# Fitting a minibinder to an Umboniibacter thioredoxin

The surface covered by this binder was a patch of loops and helices on a thiol-disulfide isomerase/thioredoxin from Umboniibacter. It offered exposed tryptophans, a stretch of loop backbone available for hydrogen bonding, and a helical rim bearing arginines. The binder, 69 residues long, met it mainly with β-strands.

Target sequence: MRLIVIMVTLMSLSACAEKPISLQLLPSGSHAMTNDTGEYTVLNYWAIWCAPCRREIPELNEFDHLSADVTVVGVNWDRDDADTTLEYMERMGIEFPVTDGDPLQQLAIIRPEILPTTFVFDANGRLVATLVGEQDGQSIRAAIESAEHSGT

Starting binder: EYVDGFYFEEPLARWYDSYEDRYYYAYRARRIDDGDLYYGASYYDDDDDERVWYVFDFDDDEWERLYRR

Computed backbone of the complex, before any changes:
């Protein structure tokens, strides 16, 4: 008898684990990037000194508020400490969550050299778009829709 | 780099301003008189053949142009 095929070990114990990816947030809490609701994470790198970042933030706030299938999450490119980052969030008018620290290594992305840069991740934690420069809800939605069509 | 009473450190990153179709370099800048931290920016003006320098005024949340002497 050979029911070795049932050895779920074929799937390797932890290889399929696809550990949940959660981003630590300021002042506390976390955001689950991996999820079973189909939710996208829109990761936006910003800095206090970045003029076009300041212009796009109202658009990102609105997109986050209006889109049930999206969470916008900010990253302070400058890697300031938590208290400084919280102060800068207020000065910039950021209403979406911001990470505690820079999640680069966790996400296997390259630190942007041009700001703003927006990364779009699907519910499996996969990077599906990289958007350089100012964005709004329309442009981000278009990138999501493009990724969905290409994914087929 | 010293400009108009400020010292500009090494560039941090760039940003692209789509309204002006222009890249700015970003800097940490310190006022020489007191060492206070400012953020700086620069771009090269092809028309005037010069680099234009700014500091960010945290009190007013706005960029102020500097002039070389």
């Amino acid at each position: 008898m050979r029911l070795i095929v049932i050895m779920v070990t074929l799937m390797s114990l932890s290889a399929c684990a696809e550990k949940p990816i959660s981003l630590q947030l300021l002042p506390s809490g976390s955001h689950a990037m991996t999820n079973d609701t189909g939710e996208y994470t829109v990761l936006n790198y910003w800095a206090i000194w970045c003029a076009p970042c300041r212009r796009e933030i109202p658009e990102l706030n609105e997109f986050d508020h209006l889109s049930a299938d999206v969470t916008v999450v900010g990253v302070n490119w400058d890697r300031d400490d938590a208290d400084t980052t919280l102060e800068y969030m207020e000065r910039m008018g950021i209403e979406f969550p911001v990470t505690d620290g820079d999640p680069l290594q966790q996400l296997a992305i390259i630190r942007p050299e041009i700001l703003p840069t927006t990364f779009v991740f699907d519910a499996n934690g996969r990077l599906v778009a990289t958007l350089v420069g100012e964005q709004d809800g329309q442009s981000i939605r278009a990138a999501i829709e493009s990724a969905e069509h290409s994914g087929t | 780099e010293y400009v108009d009473g400020f010292y500009f450190e090494e560039p941090l990153a760039r940003w692209y301003d789509s309204y002006e179709d222009r890249y700015y370099y970003a800097y940490r800048a310190r006022r020489i008189d007191d060492g206070d931290l400012y953020y700086g920016a620069s771009y090269y003006d092809d028309d005037d053949d010069e680099r234009v320098w700014y500091v960010f005024d945290f009190d007013d949340d706005e960029w102020e142009r500097l002039y070389r002497r």

All structures and binding changes here came from a computational model that judged predicted interfaces, and none was measured. Each mutant was built on the template, meaning the best design up to that point, and compared with it. Mutations always refer to the binder.

## The central strand and its flanks

The first mutant, Y16R with F58Y, ranked worse. Position 16, on the binder's central third strand, only grazed the target as either tyrosine or arginine. In a binder loop, Y58 kept the backbone hydrogen bond to the target's R91 but lost the phenylalanine's packing against it. The binder's L12 also slipped off the target's W49, so looser packing may have been the cost.

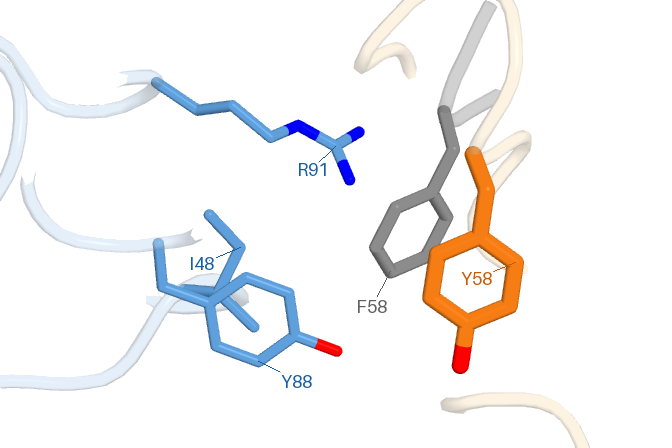
F58Y beside the target's I48, Y88 and R91, with the old side chain gray, the new one orange and target residues blue, as in all the close-ups. These views use one predicted model apiece and draw its polar contacts as dashes; the text counts only contacts that most of the models share.

Combining A13W, Y16M, F56Q and D59Y brought a large predicted loss, and the model could not place the binder reliably. The binder's A13 had nestled against the target's W49 and W77, and its F56 against the target's R54, while Y16 and D59 made little contact. Tryptophan may have been too bulky at 13, though it was only one of four changes.

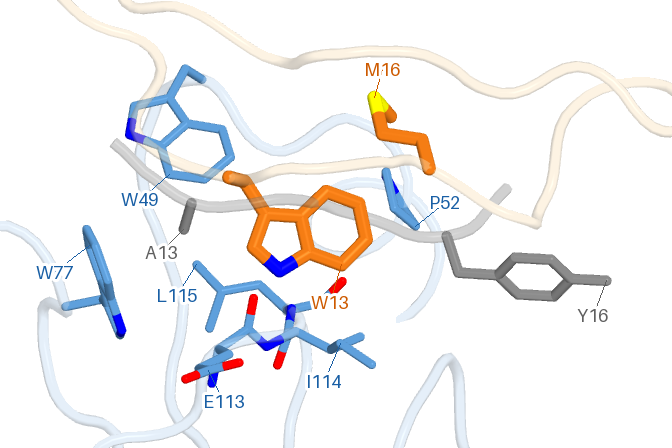
A13W and Y16M near the target's W49, P52, W77 and E113 to L115.

With L12G, Y19A, R28K and F56Y, predicted affinity fell. Glycine gave up the leucine's packing against the target's W49 and W77, alanine left the target's R55, and Y56 lost steady contact. K28 formed a salt bridge with the target's D80 in place of D78. The loss of side-chain packing at several sites was a plausible cause.

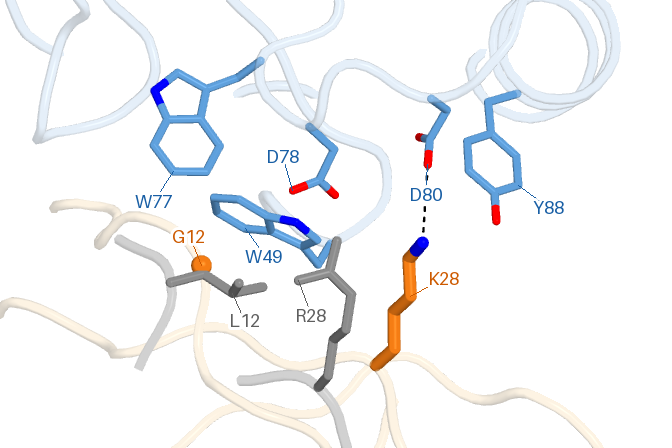
L12G and R28K among the target's W49, W77, D78, D80 and Y88.

A13P and W15Y, both on the central strand, came out behind in the prediction. Proline kept the contacts with the target's tryptophans and also reached its E113 and L115, but proline lacks an amide hydrogen and generally suits strands poorly. Y15 stayed against the target's W49 and P52 while losing C50 and A51, and the binder's F56 left the target's R54.

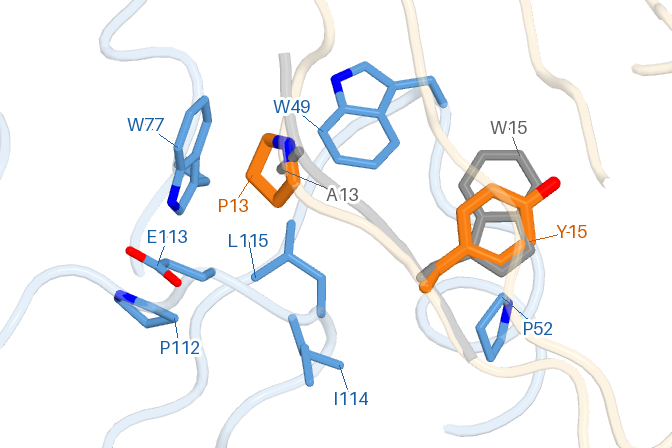
W15Y and A13P facing the target's W49, P52, W77 and P112 to L115.

The pair L12T and Y16S was predicted to impair binding. Threonine merely brushed the target's W77, where leucine had covered it and W49. S16 gained a backbone hydrogen bond to the target's L115, and the binder's W63 gained one to W49. These apparently did not offset thinner packing around the target's W49 and C50 and the loss of the salt bridge to its D78.

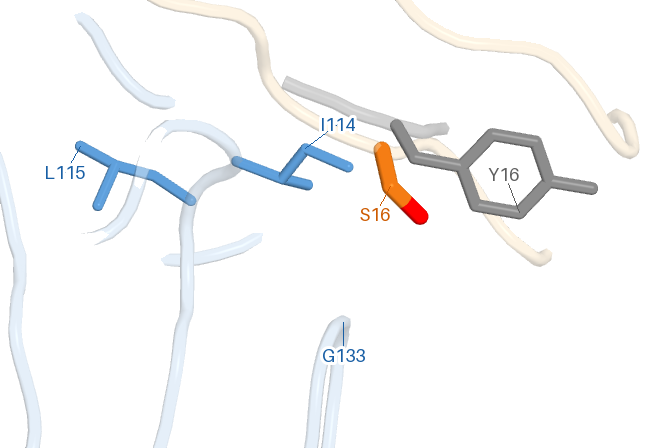
Y16S alongside the target's I114, L115 and G133.

## Around the target's tryptophans

A mutant carrying A13S, Y16K, A26V and D61Q ranked worse. S13 and K16 formed hydrogen bonds to the backbone of the target's E113 and L115, respectively, and V26 rested on its W49 as alanine had. Q61 replaced a salt bridge to the target's R91 with packing and a hydrogen bond, while the binder's R28 lost its salt bridge too. The added hydrogen bonds may have been worth little, since polar groups must shed water to form them.

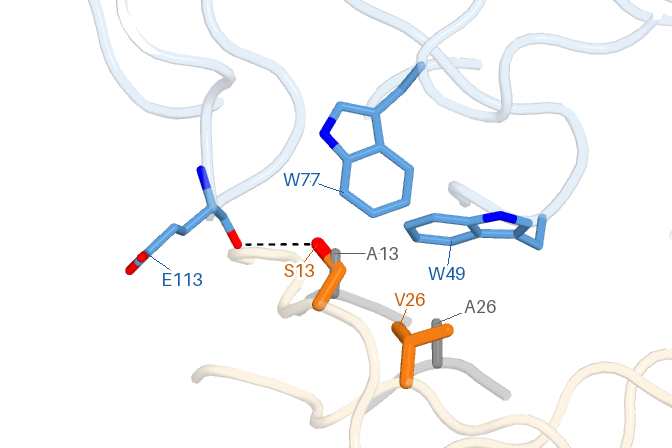
A13S and A26V with the target's W49, W77 and E113.

Predicted affinity fell sharply with A13K and D61E, and no dependable complex emerged. Glutamate preserved the charge that had paired with the target's R91, whereas lysine brought a long, charged chain to the snug site beside its W49 and W77. That made lysine the likelier culprit.

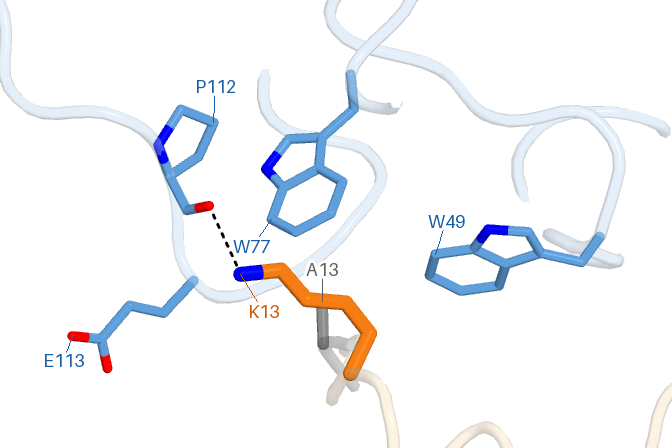
A13K next to the target's W49, W77, P112 and E113.

D17F together with Y39S ranked far worse, leaving the binding mode uncertain. The binder's D17 had formed a salt bridge with the target's R55, and its Y39, on the fifth strand, had lain against the target's I48 and W49. Phenylalanine could not supply the charge, nor serine the broad ring, and either loss could have mattered.

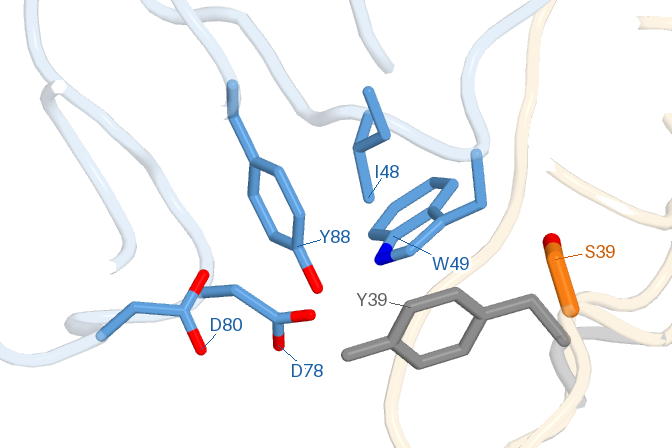
Y39S, overlaid on the template's pose, with the target's I48, W49, D78, D80 and Y88.

A13V and D61F gave a predicted gain and became the new template. Valine, a small hydrophobic residue that favors strands, kept the contacts with the target's W49 and W77 and extended to its E113 and L115. F61 traded the salt bridge for packing against the target's I48, R54 and R91. The binder's F56 and W63 made new contacts with the target's W49, although its L12 left that residue and its R28 lost the salt bridge. A closer nonpolar fit probably helped, but the credit could not be divided between the mutations.

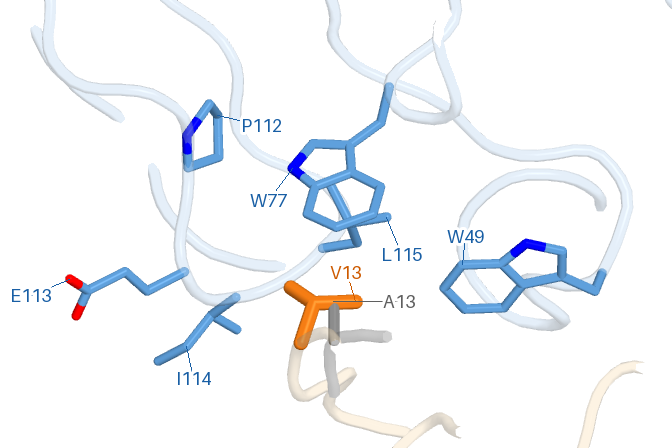
A13V amid the target's W49, W77 and P112 to L115.

L12A, W15Y, S18A and A26V left predicted affinity about level, so the template stayed. Alanines weakened the contact with the target's W77 and removed the hydrogen bond to its E134. Y15 covered much the same surface as tryptophan, and V26 still met the target's W49. Either these positions were tolerant or small effects cancelled.

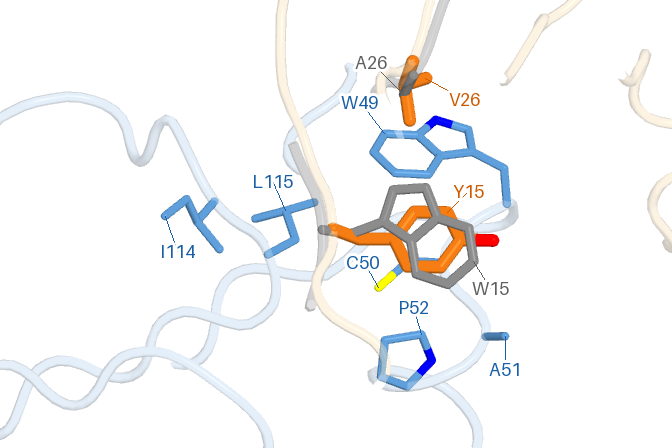
W15Y and A26V by the target's W49 to P52, I114 and L115.

Next came W15F with Y19R, which ranked better and was carried forward. Phenylalanine held the target's W49, P52 and L115 with a smaller, wholly nonpolar ring, giving up only A51. R19 lay against the target's R55 as tyrosine had, despite their like charges. The binder's F61 gained a backbone hydrogen bond to the target's R54, but the contacts did not clearly explain the improvement.

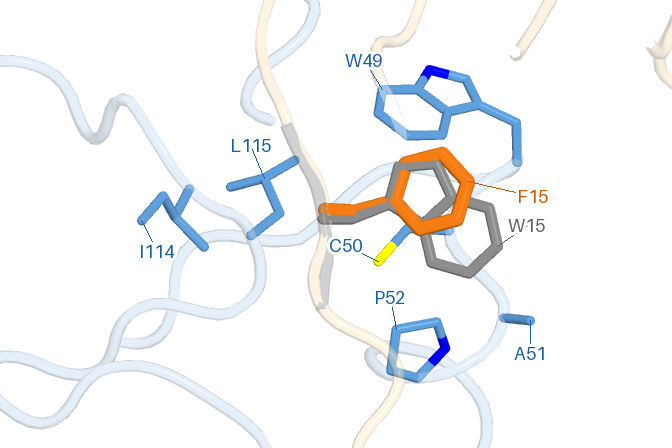
W15F against the target's W49 to P52, I114 and L115.

## The arginine rim and the backbone pairing

The combination D17N, F56H, F58N and F61A was predicted to impair binding severely, and the model found no convincing placement. It removed the charge opposite the target's R55, along with the phenylalanines that had covered its I48, W49, R54, Y88 and R91. Smaller or more polar replacements probably left too little to hold this rim.

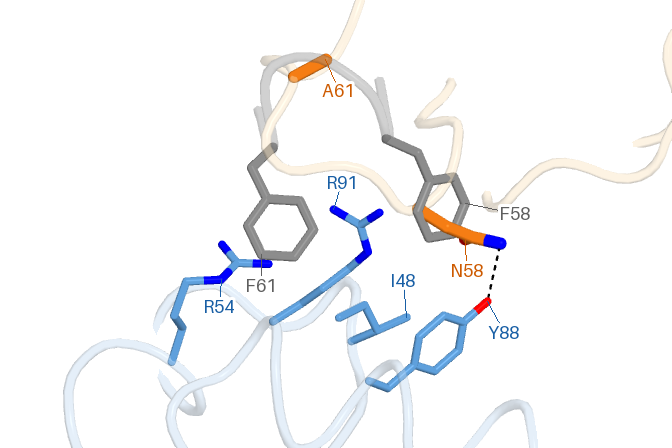
F58N and F61A opposite the target's I48, R54, Y88 and R91.

R14L and E20D made no real difference to the ranking and were not kept. Like arginine, L14 paired its backbone with the target's E113 and L115 and leaned on its I114. Neither acid at binder loop position 20 made steady contact. The arginine's charge therefore seemed dispensable.

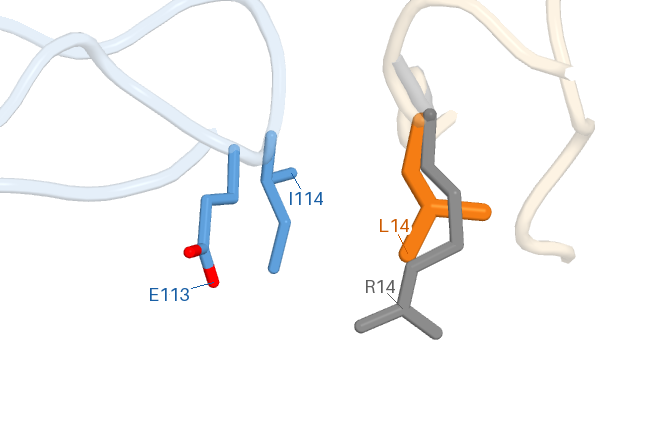
R14L beside the target's E113 and I114.

Predicted affinity rose when R14L returned with F58L, F61E and E64Y, and this mutant became the template. L14 again preserved the backbone pairing, and position 64 stayed clear of the target. L58 kept the contacts with the target's I48 and Y88 and the backbone hydrogen bond to its R91, and added packing against that arginine. E61 gave up I48 but formed salt bridges with the target's R54 and R91, an attractive explanation that no mutant isolated. Glutamate here had earlier accompanied A13K in a large predicted loss, which strengthened the suspicion against that lysine.

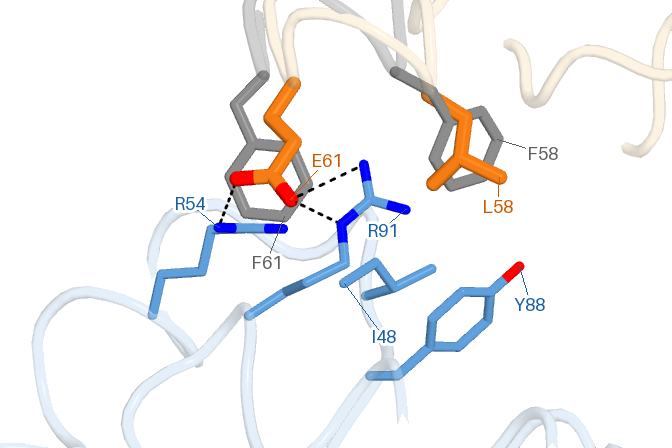
F61E and F58L with the target's I48, R54, Y88 and R91.

L58W plus E61N came out far behind in the prediction. Tryptophan retained the target's I48 and Y88 and the backbone hydrogen bond, but no longer lay against R91. The shorter, neutral asparagine lost the salt bridges and only skimmed the target's R54. Releasing these arginines likely accounted for much of the drop.

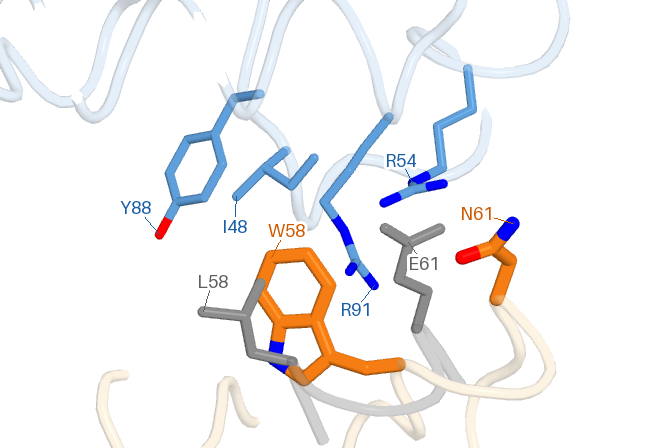
L58W and E61N near the target's I48, R54, Y88 and R91.

L14A and Y23R produced a predicted loss. The backbone pairing at 14 survived, and both new residues still touched the target's I114, so the contacts offered no clear reason. A methyl group and a charged chain may simply have covered the isoleucine less well than leucine and tyrosine had.

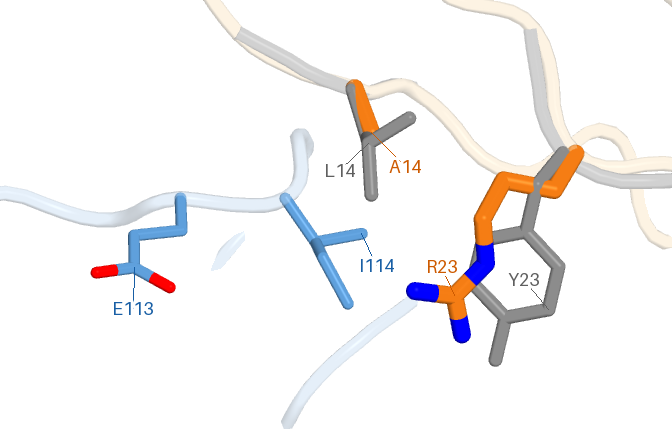
L14A and Y23R around the target's E113 and I114.

## The interface as a whole

The best design was the mutant that introduced R14L, F58L, F61E and E64Y. It ranked far better than the start, had a confidently predicted interface, and carried A13V, R14L, W15F, Y19R, F58L, D61E and E64Y relative to the original sequence.

Final binder: EYVDGFYFEEPLVLFYDSREDRYYYAYRARRIDDGDLYYGASYYDDDDDERVWYVFDLDDEEWYRLYRR

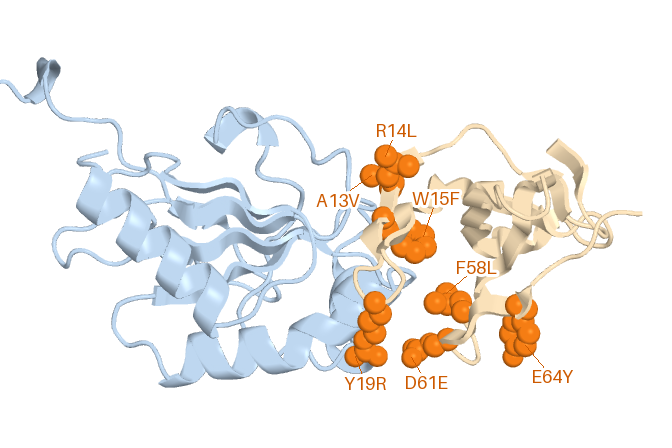
The whole final complex, with the target pale blue, the binder pale orange and the side chains that differ from the start as orange spheres.

The predictions favored a binder strand that paired with the backbone of the target's E113 and L115 through positions 14 and 16, with leucine or arginine at 14 and tyrosine at 23 covering the target's I114. Around the target's W49 and W77, they favored a compact hydrophobic residue such as valine at binder position 13, phenylalanine at 15, and aromatic support from Y39, F56 and W63. On the rim, they favored leucine at 58 and acids at 17 and 61, facing the target's R55 and its R54 and R91, respectively, though phenylalanine also served at 61.

Most mutations came in groups, so the warnings are tentative. The predictions argued against bulky, charged or polar residues and proline at binder position 13, and against replacing Y16 despite its light side-chain contact. They also disfavored stripping the nonpolar cover from the target's W49 and I114, or leaving its arginines with neither an acid nor a broad side chain to lie against.